# Editing a minibinder against a Bacteroidales ATPase

The target is an ATPase from a Bacteroidales bacterium, or possibly one domain of it.

Target sequence: MRNFKKTFNINAEPSDIYSALTNPYTIELWSGYPAIMPSKAGEEFNMWDGDICGKIIDLVPDKKVVQEWYFGDRELESLVTITITGNGGITAVTVEHTNIPVEDYTNIAEGWNEYYMGAIKRFYNPNF

Starting binder, 89 residues: MARRKSREEREQEVDALELAARLLARLAEGLRGFLTEEQYDFVEEMLEEIDEVIEDFEAGDPNFDASYIISEFRELLREMRELARRRRR

Backbone model:
């Protein structure tokens, strides 16, 4: 099992970052896929046609999202903690993802960088 | 299976549409001079449609559903971002 931890600096307000993580329609806009993302702990979510799915563990508006991500056997709990720290324009978004199966790690880490946080970053700050 | 959306779900749709409109307007302004007249007309038409959808939400339409327009905005935003990427200066 392997862990991933990285802080992304995104030019967006904390509330916009929180919406990008929790509003299924905003997720559709930045990810390109319809999503199921309930607003209640204990309920299951689904992103990218089921490629990433799991359960909501905790939600602190504009500050923190905690999810379990499902891998194969689900024997070990793989937790994602996303912490949002704003300072009036540039927001630090820290991802900590624990217990990633070794065979999935490279894909998961690339996903965080390119298709998740990278996509959110580009969504709010397109290059011209 | 069509089910009736909760108030929370409809509010999330409106929030996402308002965000999409804000970003679309910003993209169109940043691409000024690079869009055809037809593309500008389409962007304006989409922005007007969002206003109408928001009015339907505020009027309390029990059958409110904006999911179709969100998917159209997703595609338009994708195209506009691709154009912006190609036209970097």

The site spans two stretches of the target. One runs from D16 to S39 and includes N23, Y25, E28 and L29. The other is the C-terminal end, where helical F123 and Y124 lead into a loop bearing P126 and F128. The binder meets both with its first and third helices.

All structures and outcomes here come from modelling, and none has been measured in the lab. Every replacement is made in the binder, and each variant is compared with the working design, the best one up to that point.

## Q12A

Versus the working design, Q12A is predicted to bind worse. Glutamine at this first-helix position rests against target N23 and Y25. Alanine keeps the backbone hydrogen bond to N23 and the Y25 contact, but loses the N23 packing, while binder E8 loses its hydrogen bond to target S39. The shorter side chain probably leaves this end of the helix less supported.

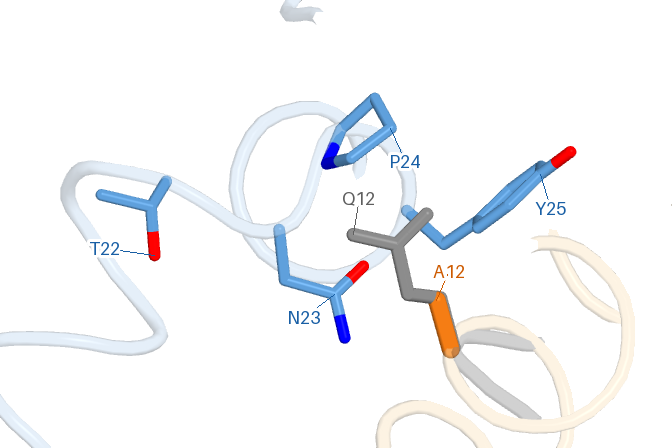
Q12A beside target N23 and Y25, with the old side chain in gray, the new one in orange and target residues in blue. Throughout, dashed lines are the polar contacts of just the one model drawn; only those that persist from model to model count as bonds in the text.

## Q12F + A16T + G30V

Q12F + A16T + G30V comes out as a predicted step backward. Along the first helix, F12 adds contacts with target P24 and S39, T16 hydrogen-bonds to target N23 and T26, and V30 settles against target F128, which glycine only grazed. On the third helix, I70 loses target E28 and R74 loses target G32. The new contacts bring no net benefit, and no single replacement can be blamed from this variant.

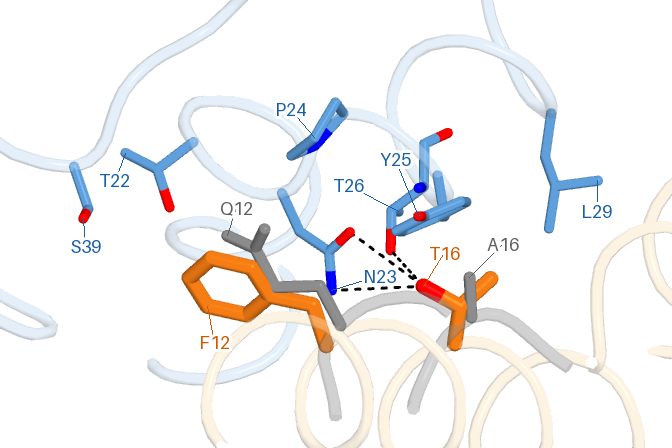
Q12F and A16T near target N23, P24, Y25, T26, L29 and S39.

## E8N + R74H + R88V

Incorporating E8N + R74H + R88V is expected to reduce affinity. N8 gives up the hydrogen bond to target S39. On the third helix, H74 trades a salt bridge with target E28 for a hydrogen bond to the target's L29 backbone, and V88 lets go of target N127 and F128. Shorter side chains plausibly leave these partners out of reach.

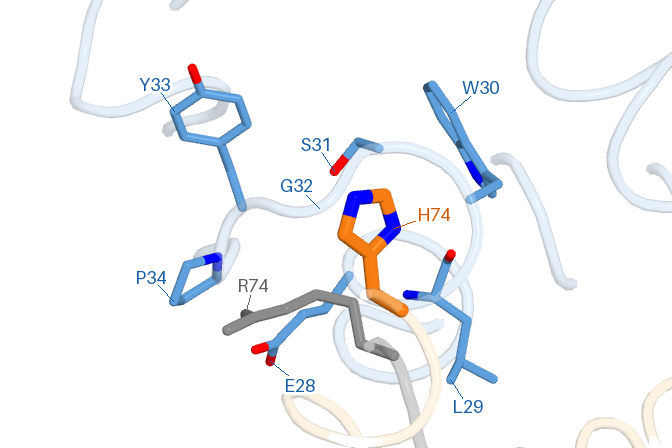
R74H with target E28, L29 and G32.

## R74H

Calculations indicate that R74H alone is roughly neutral toward complex formation. The salt bridge to target E28 disappears, but histidine still lies against target L29 and G32, and its hydrogen bond to the L29 backbone may compensate. This points to E8N, R88V or the combination as the source of the previous setback. The starting binder remains the working design.

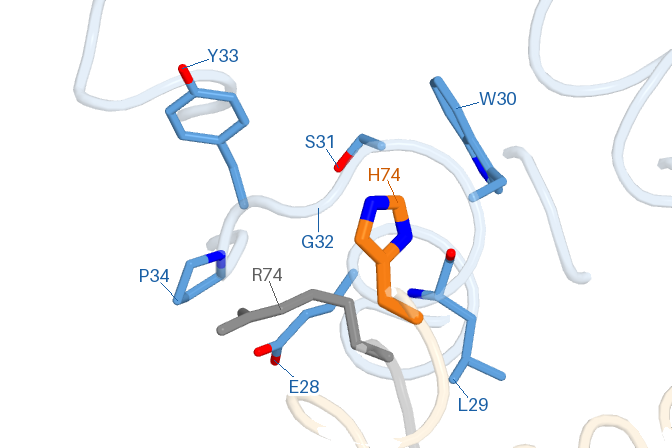
R74H alongside target E28, L29 and G32.

## R89Y

Against the working design, R89Y is predicted to bind about equally well. The binder's terminal arginine has no lasting contact with the target, and tyrosine only brushes target F128. The two rings apparently meet too loosely to matter, and R89 stays.

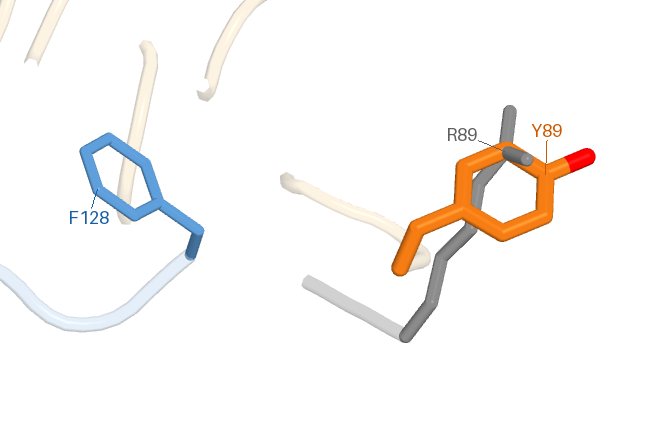
R89Y near target F128.

## Q12F

Q12F by itself is a regression in predicted binding. Phenylalanine keeps the contacts with target N23 and Y25 and extends to P24 and S39, so the contacts do not explain the decline. With both alanine and phenylalanine faring worse, this partly polar corner may suit a flexible, polar side chain like glutamine.

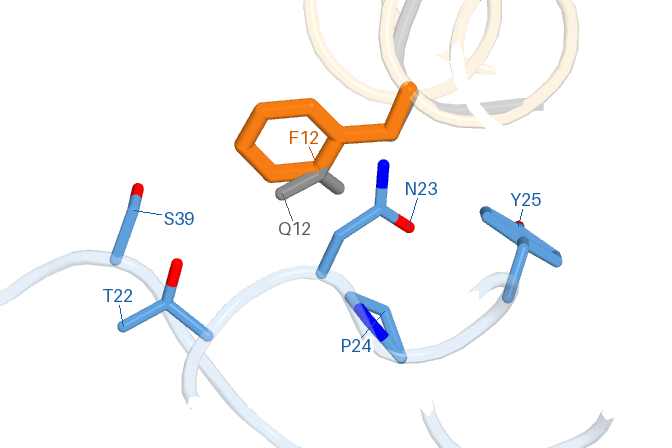
Q12F with target N23, P24, Y25 and S39.

## A16E + R88E

Introducing A16E + R88E is expected to cut affinity sharply. The complex no longer has a reliable modelled arrangement, so new contacts cannot be read. Previously, A16 sat against target Y25, and R88 against target N127 and F128. Crowding a carboxylate beside the tyrosine could be costly, as could reversing the charge at 88, but the two effects are not separated.

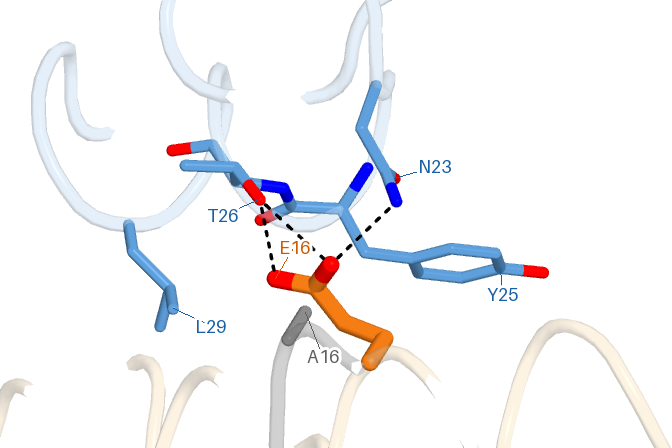
A16E near target N23, Y25, T26 and L29.

## A16L + R26G + L27M

Calculations indicate that A16L + R26G + L27M strongly disfavors complex formation. L16 reaches target L29 as well as Y25, but binder I70 loses target Y25 and E28. G26 drops arginine's hydrogen bond to the target's Y124 backbone, and M27 keeps target F128 while losing P126. Crowding, the missing bond and glycine's tendency to loosen a helix could all contribute.

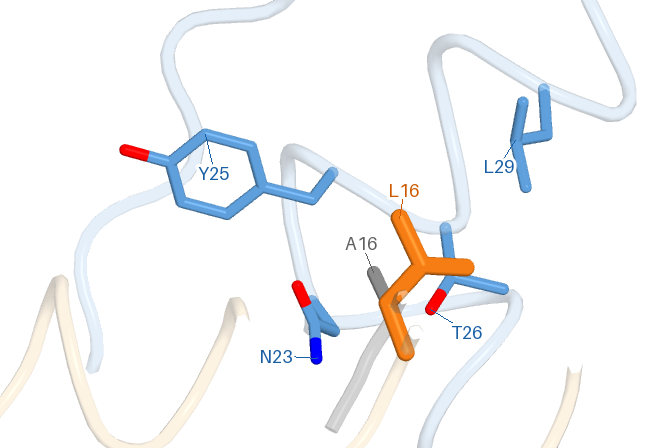
A16L beside target Y25 and L29.

## L23I

Compared with the working design, L23I is predicted to bind better. Leucine at this first-helix position touches target F123, whereas isoleucine engages both F123 and Y124. The two are equal in size, but isoleucine branches closer to the backbone, a shape that seems to fit this aromatic pair more closely. L23I joins the working design.

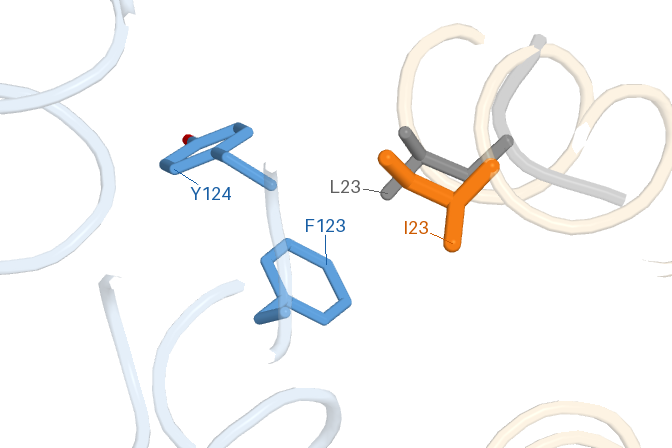
L23I against target F123 and Y124.

## A16R + L27G + S71K

A16R + L27G + S71K marks a large predicted regression, with no dependable placement on the target. Arginine puts bulk and charge where alanine met target Y25, and glycine removes the side chain that covered target P126 and F128. Lysine replaces a third-helix serine that only skimmed target E28. The first two look the likelier culprits, though neither is isolated.

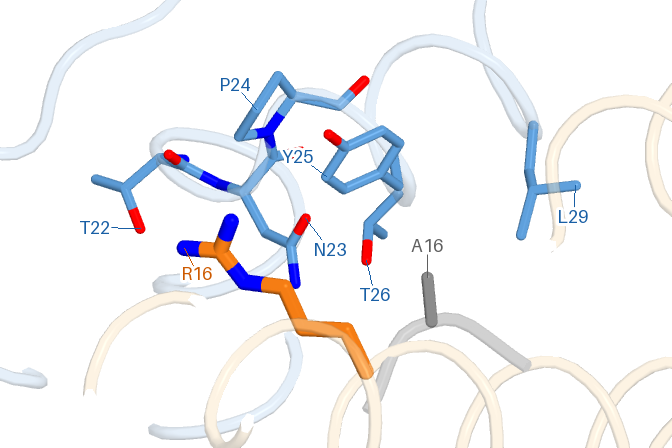
A16R near target Y25, T26 and L29, with the variant laid onto the earlier design's pose.

## R85K

Incorporating R85K is expected to leave affinity about the same. Neither arginine nor lysine at this third-helix position holds a contact with the target, and the positive charge is preserved. The working design keeps R85.

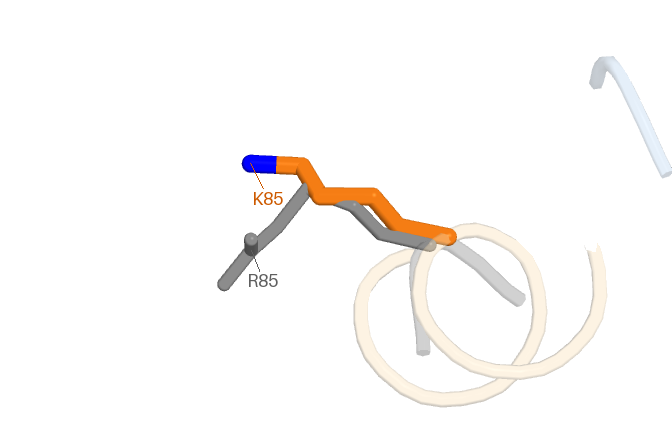
R85K, with no target residue close enough to be drawn.

## L19I

Calculations indicate that L19I has little effect on complex formation. Isoleucine meets target F123 and Y124 just as leucine does. Nearby, binder A16 gains target T26 while binder A20 loses target L29. Either branched shape seems to serve here, and the working design is unchanged.

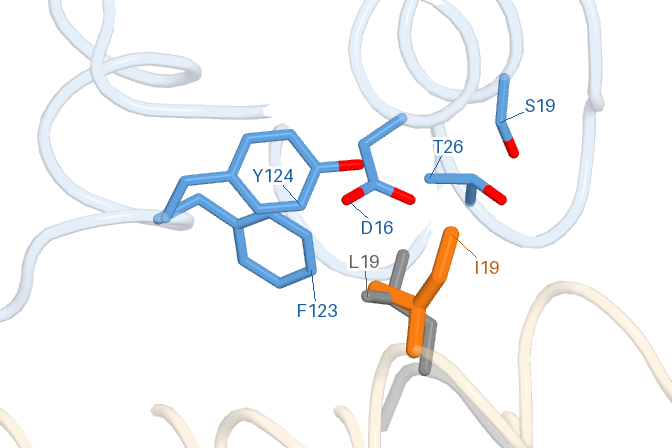
L19I beside target F123 and Y124.

## E9R + D15Q + L27K

Versus the working design, E9R + D15Q + L27K is predicted to bind about as well. R9 leans on target Y25, which glutamate hardly reached, and Q15 stays at the fringe of target N23. K27 loses target P126 but keeps F128 and hydrogen-bonds to the target backbone at R122 and N125. Lysine can do both because its hydrocarbon stem ends in an amine.

Elsewhere, binder F73 gains target L29 and F123, while binder R88 releases target N127 and F128. Gains and losses may cancel, and none of these replacements is kept.

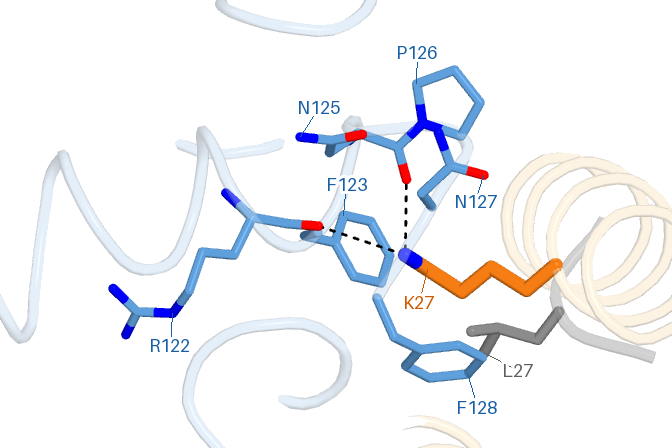
L27K with target R122, N125, P126 and F128.

## E13Q + L19I + R85K

E13Q + L19I + R85K is an improvement in predicted binding. Q13 lies against target Y25 as glutamate did, I19 retains target F123 and Y124, and K85 makes no stable contact. Binder A20 again loses target L29, and the contacts offer no clear reason for the gain.

L19I and R85K were each about neutral alone, so removing a negative charge beside target Y25 might help. E13Q is never tried alone, however, and the benefit may need the combination. All three enter the working design.

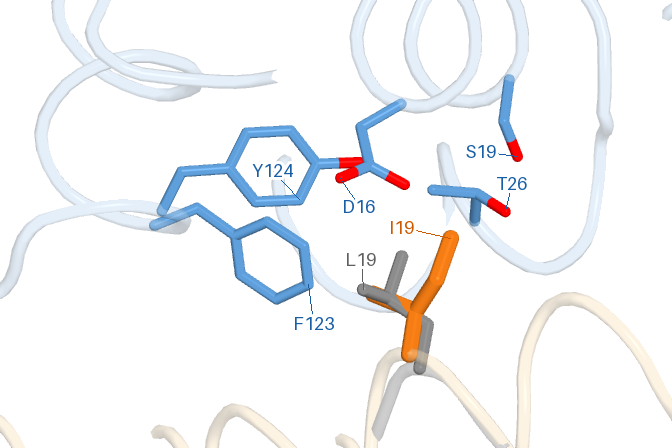
L19I near target D16, F123 and Y124.

## E82A

Adding E82A is not expected to alter affinity appreciably. Neither glutamate nor alanine at this third-helix position engages the target, which probably explains why losing the charge matters little. E82 stays.

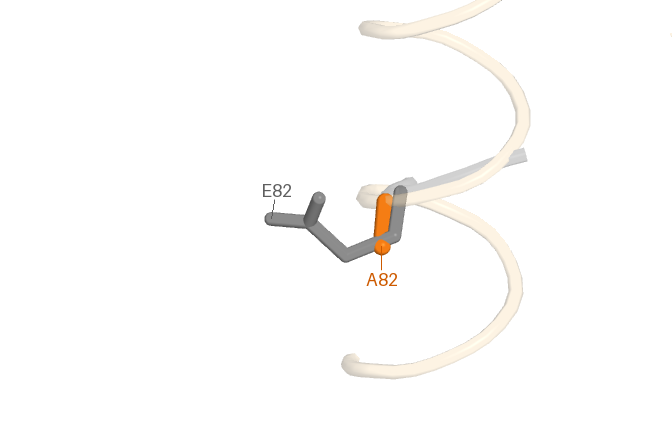
E82A, with no target residue near enough to be drawn.

## S6T + R81F

Calculations indicate that S6T + R81F favors complex formation. Position 6, in a binder loop, has no persistent target contact as either residue. Binder R81, which began with a hydrogen bond to the target's F123 backbone, only grazes target L29 and F123 in the working design. Phenylalanine nestles against target F123 and P126, and binder A20 regains target L29.

An aromatic ring suits these nonpolar neighbors, making R81F the more plausible contributor, although it is not tested alone. Both replacements are kept.

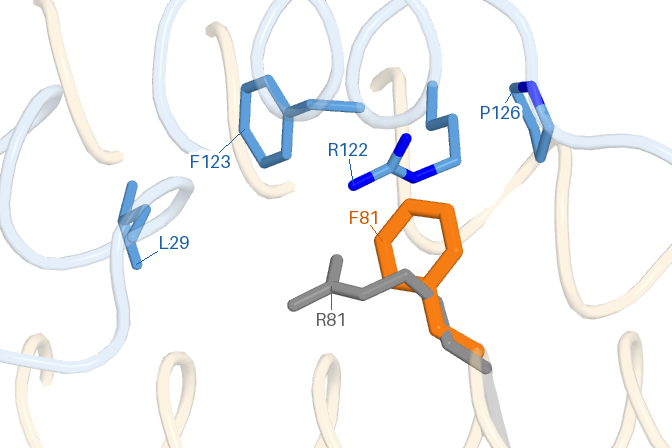
R81F with target L29, F123 and P126.

## The final design

The best design overall carries S6T + E13Q + L19I + L23I + R81F + R85K. It is predicted to bind far better than the starting binder, with a confidently modelled interface.

Final sequence: MARRKTREEREQQVDALEIAARILARLAEGLRGFLTEEQYDFVEEMLEEIDEVIEDFEAGDPNFDASYIISEFRELLREMFELAKRRRR

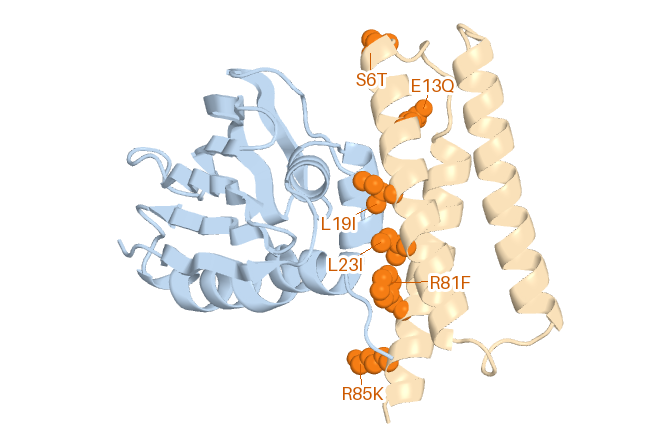
The whole final complex, with the target in pale blue, the binder in pale orange and side chains that differ from the start as orange spheres.

## What this target wants from a binder

The predictions favor nonpolar cover for the target's aromatic C-terminal patch. Against target F123 and Y124, binder position 23 prefers isoleucine to leucine, while 19 accepts either. Binder F81 meets target F123 and P126, and binder L27, L31 and A84 surround target F128. Long, charged side chains line the rim: binder R22 pairs with target D16, R26 bonds to the target's Y124 backbone, and R88 reaches target N127 and F128.

Around target Y25, the favored arrangement has glutamine at binder positions 12 and 13 and a small alanine at 16, with binder E8 bonding to target S39. Binder I70, R74 and L77 cover target E28 and L29, though histidine can stand in at 74.

The predictions argue against alanine or phenylalanine at binder position 12. Larger residues at 16, glycine at 26 or 27, and valine or glutamate at 88 also warrant caution, although each appears only alongside other replacements. The single changes at 82, 85 and 89 make little predicted difference.